User: How can a nanobody grip a site made mostly of loops, where oily side chains sit among charges and exposed backbone? The target is a Fic family protein from Cryobacterium.

Target sequence: MADGLNLDAVLTMHRALLEKSNPLIVGRWRNEQVWIGGDSISPHNASFIPPHQDRVPEFMDDVMKFVRRSDLPVIAQVAIAHAQFETIHPFPDGNGRTGRALVQGMLRAGGVTKNVTVPVSAGLLGDTKGYFNALNAYRNGDVRPIIETMAEAAFAAVTNGRRLEKEITSITAGWDATVQARSSMPASCLSRQQADAIATGRRQNY

Starting nanobody: QVQLVETGGGLVQPGGSLRLSCTASGFTVRSYLMTWYRQAPGKQRELVAVIWSGTDDTNYTDSVRGRFTISRDNTKNMVYLQMNSLKPEDTAVYYCNVFKSDSWGQGTQVTVSS

Reply: It has to cover nonpolar surface while giving the polar groups it buries a partner in place of water. All structures and binding effects here are inferred by computation, not observed. Numbering is sequential along each chain, with no antibody scheme, and mutations are always in the nanobody.

At the start, CDR2 and nearby framework residues meet target L24, I25, R28 and N31. CDR1 and CDR3 reach target I41 and P92, among other residues. Each variant is compared with the parent sequence, the best design up to that point.

User: What does L33V+S53F+S103L do? L33 rests on target P92, S53 hydrogen-bonds with target N31, and S103 grazes target I41.

Reply: Predicted binding is much weaker, and no reliable pose emerges. Valine may fall short of the proline, or phenylalanine may crowd the asparagine, but the three effects cannot be separated.

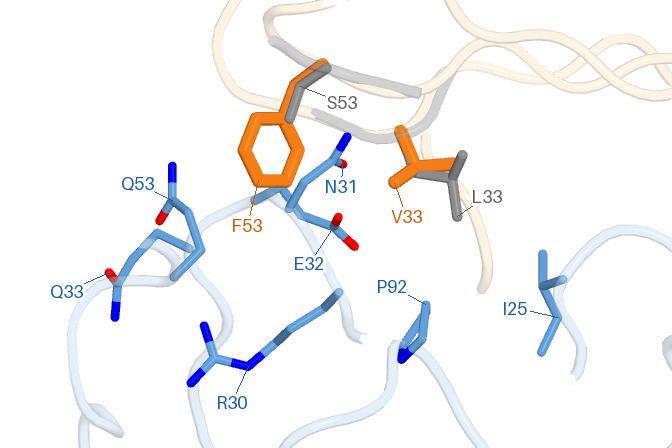
S53F and L33V overlaid on the parent's pose near target N31, E32 and P92, with old side chains gray, new ones orange and target residues blue. The close-ups each come from a single predicted structure, whose polar contacts are dashed; the description keeps to bonds found in a majority of the models.

User: And D102E, in CDR3? The aspartate only brushes target S40.

Reply: The modelled interaction is essentially unchanged, and the parent stays. Glutamate brushes the same serine, so a longer side chain with the same charge seems to matter little at this edge.

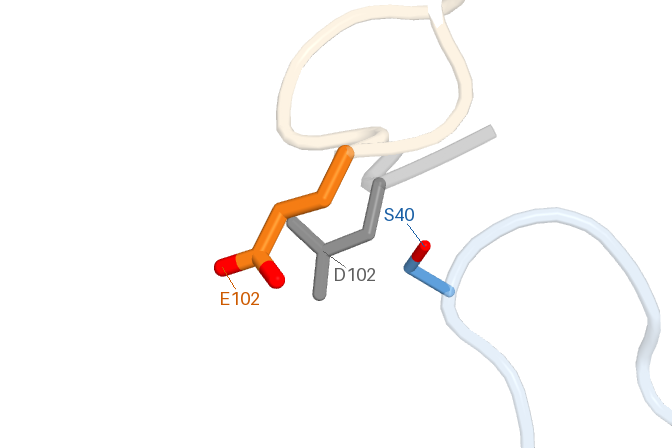
D102E beside target S40.

User: W52 in CDR2 lies against target I25, R28, N31 and P92. What happens with W52T?

Reply: The modelled interaction gets far weaker, with no dependable placement of the nanobody. Tryptophan's broad ring can cover both nonpolar groups and the flat parts of polar side chains. Threonine is probably too small to span that surface.

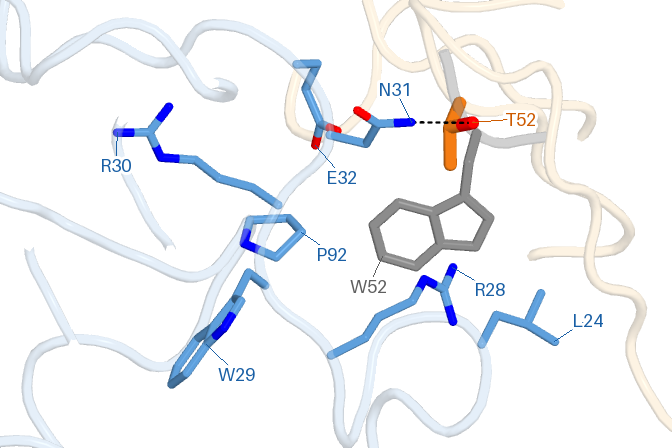
W52T with target R28, N31 and P92.

User: How about S53R+N59E+N97V? S53 bonds to target N31, N59 touches target L24 and bonds to its backbone, and N97 has no regular partner.

Reply: This variant has much weaker predicted binding and no settled pose. Two new charges at neutral contact points could be costly to bury, though a change to the CDR3 shape from V97 is also possible.

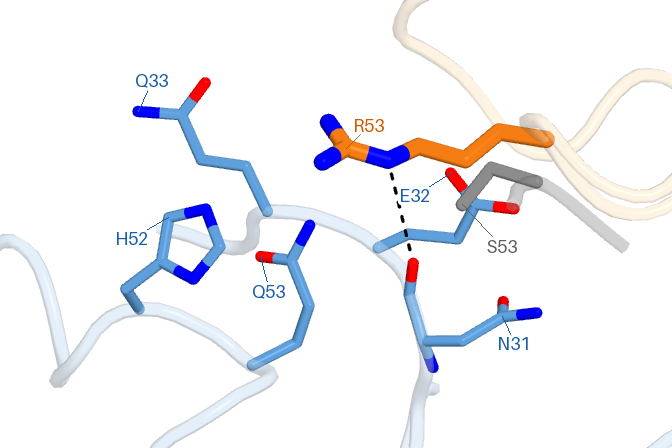
S53R near target N31, E32 and Q33.

User: What of T55S+N59S+F99Y? T55 skims target N31, N59 meets target L24, and F99 sits against target N22, I25, P92 and D93.

Reply: Predicted binding is weaker, and the pose is uncertain. The mutations look mild, but serine offers the leucine less surface, and tyrosine adds a hydroxyl that may lack a partner. None is tested alone.

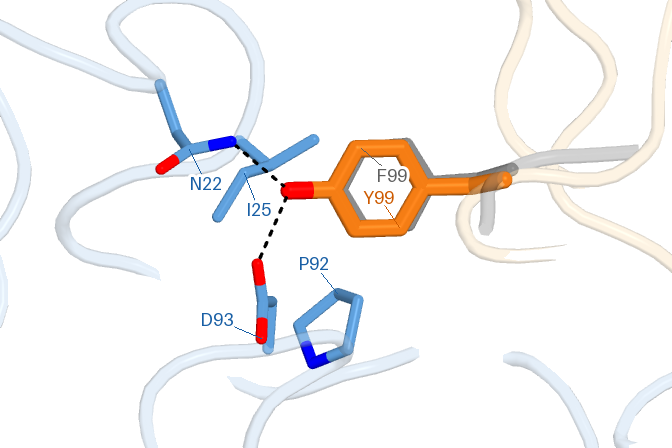
F99Y among target N22, I25, P92 and D93.

User: In CDR1, Y32 leans on target W35 and hydrogen-bonds to the backbone of target I41. What does Y32S do?

Reply: The modelled interaction gets stronger, so this becomes the parent sequence. Serine makes no lasting contact with the target, and its own contacts therefore don't explain the gain. Removing the ring may let neighboring loops settle more comfortably.

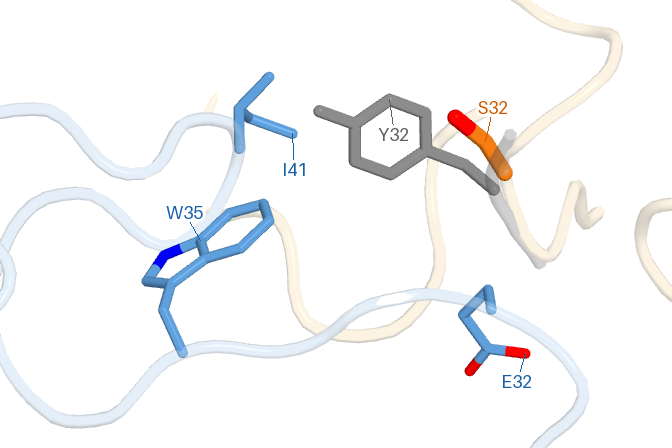
Y32S near target E32, W35 and I41.

User: What about S53A+N59P+S101F? S53 bonds to target N31 and N59 to the backbone of target L24, while S101 has no stable contact in this parent.

Reply: Predicted binding is stronger, and all three mutations carry forward. A53 keeps a backbone hydrogen bond to target N31 and nestles against it. P59 touches target L24 without the former hydrogen bond, and F101 reaches target W35 and I41.

Elsewhere, the binder's L33 backbone gains a hydrogen bond to target E32, while framework Y37 bonds to target N22 and L47 touches it. Binder D57 loses its packing on target R28 but keeps their salt bridge. Binder F99 leaves target P92, and K100 leaves target D93. Added nonpolar contact and a shifted fit may both help, but no single mutation can take the credit.

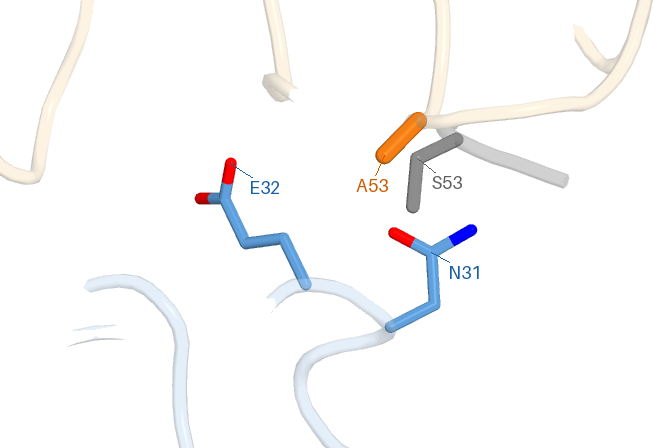
S53A beside target N31 and E32.

User: How does S32N+W52F+F99N fare? S32 grazes target E32, W52 still covers target I25, R28, N31 and P92, and F99 meets target N22, I25 and D93.

Reply: Binding is predicted to be far weaker, with no trustworthy pose. Shrinking one ring and swapping another for an amide plausibly removes too much nonpolar cover, and the larger residue at 32 may contribute.

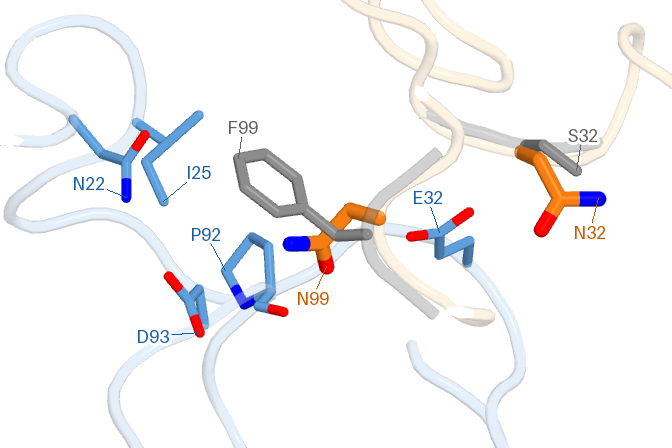
F99N and S32N overlaid on the parent's pose near target N22, I25, E32 and D93.

User: And S32Y+W52F+F101S? S32 is just in reach of target E32, W52 spans the patch around target I25 and P92, and F101 lies on target W35 and I41.

Reply: The modelled interaction gets much weaker, and no clear pose forms. Positions 32 and 101 revert to their starting residues, likely undoing useful changes, so the loss cannot be pinned on W52F.

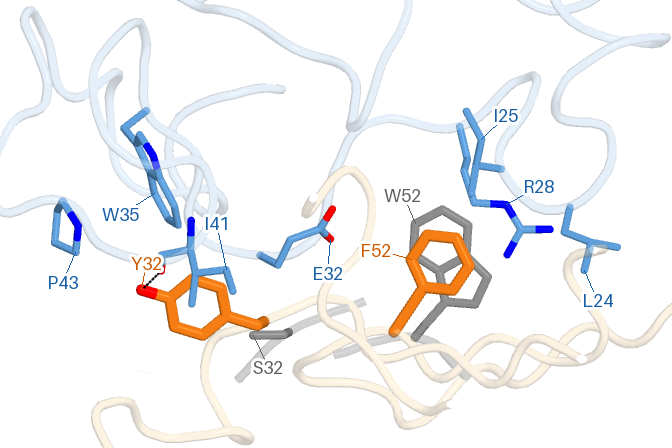
W52F and S32Y with target I25, R28, E32, W35 and I41.

User: What does S32I do on its own, given serine's faint contact with target E32?

Reply: It makes predicted binding much weaker. Isoleucine only brushes target E32 and I41. Binder F27 and V98 pick up target I41, and F99 regains target P92. However, binder K100 loses a hydrogen bond to the target Q33 backbone, and F101 comes off target W35. Together with Y32S, this suggests that bulk at 32 disturbs how CDR3 sits, even when it brings new contacts.

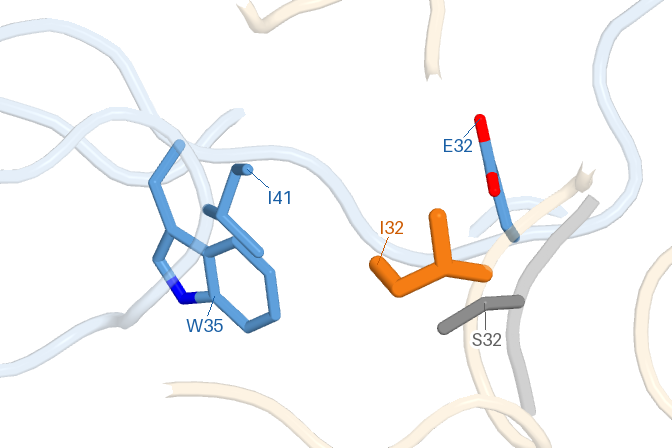
S32I near target E32, W35 and I41.

User: V50 in CDR2 presses against target L24 and I25. What about V50P?

Reply: Far weaker binding is predicted, and the nanobody has no well-defined placement. Proline is nonpolar too, but it lacks a backbone NH and restricts the chain, so it probably distorts the strand that presents this contact.

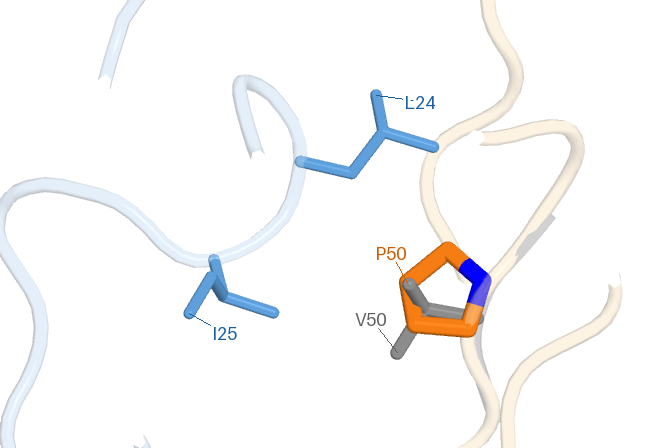
V50P overlaid on the parent's pose beside target L24 and I25.

User: What happens with W52D+K100Y+F101W? W52 covers target I25, R28, N31 and P92, and F101 meets target W35 and I41. K100 forms a salt bridge with target E32, bonds to the target Q33 backbone and lies along target V34 and W35.

Reply: The modelled interaction becomes far weaker, without a credible pose. Aspartate puts a charge on a partly oily patch, tyrosine cannot keep the salt bridge, and tryptophan needs more room. Any of these could be responsible.

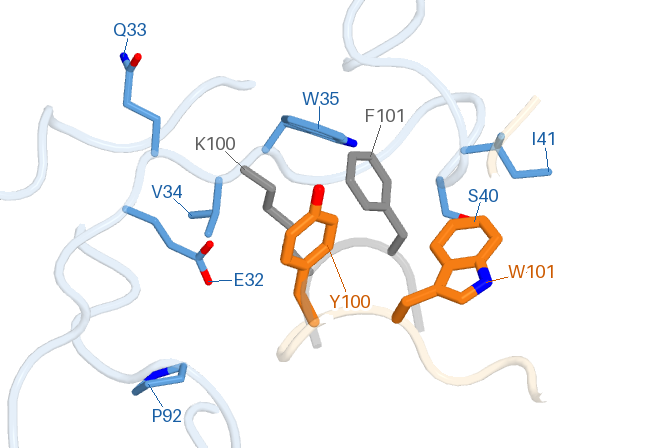
K100Y and F101W overlaid on the parent's pose near target E32, Q33, V34, W35 and I41.

User: And L33Q+W52R+D57G? L33 touches target I25 and P92 and bonds through its backbone to target E32. W52 shares that nonpolar patch, and D57 pairs with target R28.

Reply: Predicted binding is much weaker, leaving the pose unresolved. Two hydrophobic residues turn polar, and a positive charge arrives near target R28 as its acidic partner disappears. These are plausible costs, though their shares are unknown.

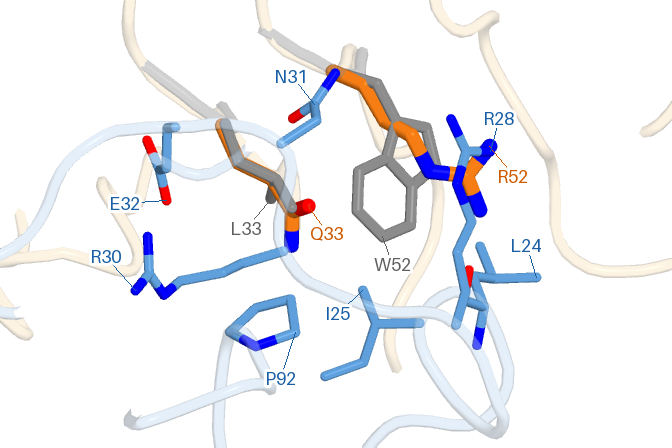
W52R and L33Q overlaid on the parent's pose near target I25, R28, E32 and P92.

User: What does F99G do, where the ring meets target N22, I25 and D93?

Reply: The modelled interaction gets much weaker. Glycine holds no consistent contact, and the loss spreads to the framework: binder L47 leaves target N22, and T61 leaves target L24. An unfilled gap and a more flexible CDR3 may loosen this whole side.

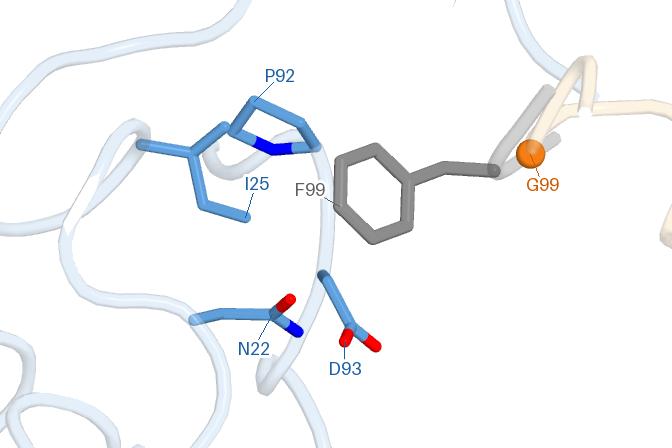
F99G with target N22, I25, P92 and D93.

User: D57 makes just its salt bridge to target R28. How does D57T fare?

Reply: Predicted binding comes out far weaker, with no reliable pose. Threonine can hydrogen-bond but cannot balance arginine's charge, which suggests that the ion pair matters.

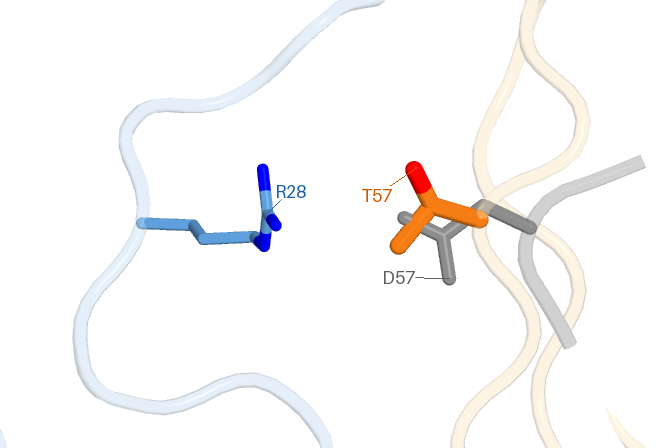
D57T beside target R28.

User: What about S32N+V50I+P59S? S32 skims target E32, V50 touches target L24 and I25, and P59 rests on target L24.

Reply: The result is a much weaker modelled interaction and an uncertain placement. Extra bulk at 32 or 50 may crowd the fit, while serine gives up proline's nonpolar ring. This combination does not show whether V50I alone is tolerated.

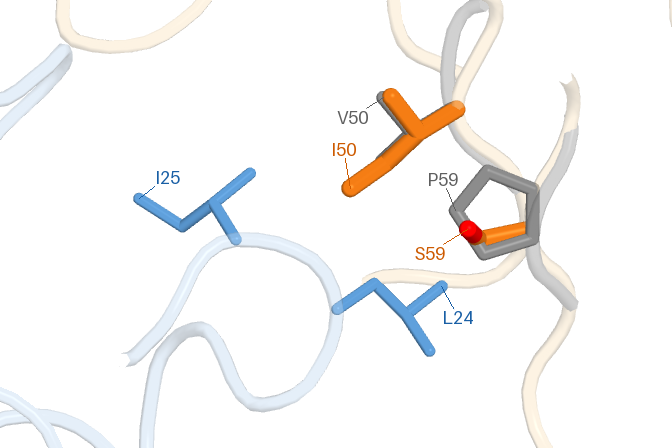
V50I and P59S overlaid on the parent's pose near target L24 and I25.

User: And D57G alone, at the residue paired with target R28?

Reply: Predicted binding is much weaker, and no convincing pose appears. Threonine and glycine differ in size and flexibility, yet both lack the negative charge, so losing the salt bridge is the simplest shared explanation.

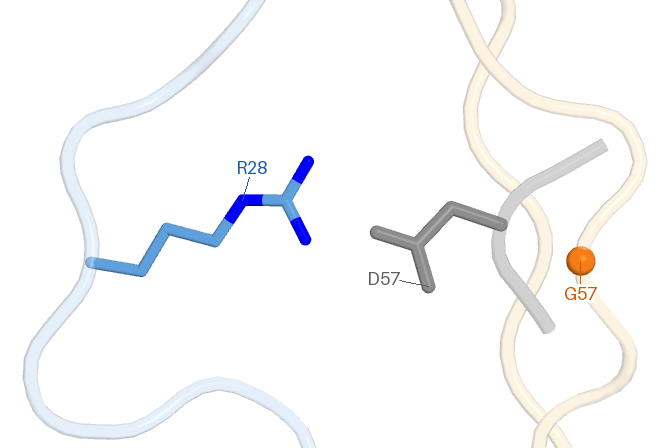
D57G overlaid on the parent's pose beside target R28.

User: What happens with F99I? The phenylalanine contacts target N22, I25 and D93.

Reply: The modelled interaction gets stronger, and the mutation is kept. Isoleucine still meets target I25 and D93 but no longer N22, so the contacts alone don't account for the gain. Set against glycine, it suggests that this position needs hydrophobic bulk, with a compact branched chain fitting better than a ring.

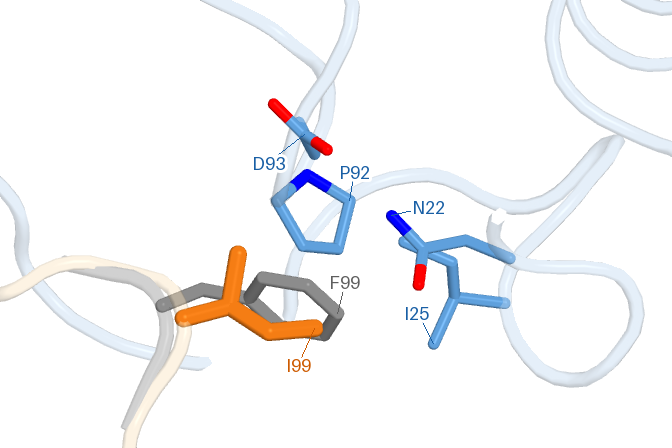
F99I among target N22, I25, P92 and D93.

User: Which design comes out best overall?

Reply: The one carrying Y32S+S53A+N59P+F99I+S101F. Its predicted binding is far stronger than that of the start, though the modelled interface is only moderately certain.

Final nanobody: QVQLVETGGGLVQPGGSLRLSCTASGFTVRSSLMTWYRQAPGKQRELVAVIWAGTDDTPYTDSVRGRFTISRDNTKNMVYLQMNSLKPEDTAVYYCNVIKFDSWGQGTQVTVSS

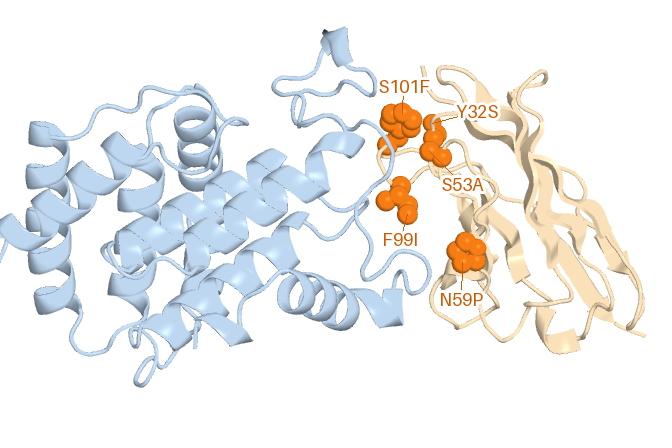
The whole final complex, with the target pale blue, the nanobody pale orange and side chains that differ from the start as orange spheres.

User: What does this target want from a binder?

Reply: The predictions favor nonpolar cover over target L24, I25 and P92, supplied by binder L33, V50, W52, P59 and I99 with framework L47 and T61. Single mutations support a broad ring at 52, valine over proline at 50, and a branched hydrophobe at 99. They also favor an acid at 57 facing target R28, and a small residue at 32.

Other preferences are less certain because they rest on contacts or combined mutations. These include proline at 59, alanine at 53 with its backbone bonded to target N31, and framework Y37 bonded to target N22. In CDR3, the favored design pairs K100 with target E32 and Q33 and lays F101 on target W35.

The predictions argue against bulk at 32, proline at 50, shrinking W52, emptying position 99 and removing the charge at 57. Polar or charged replacements on the oily patch also fare poorly, although they appear mostly alongside other mutations.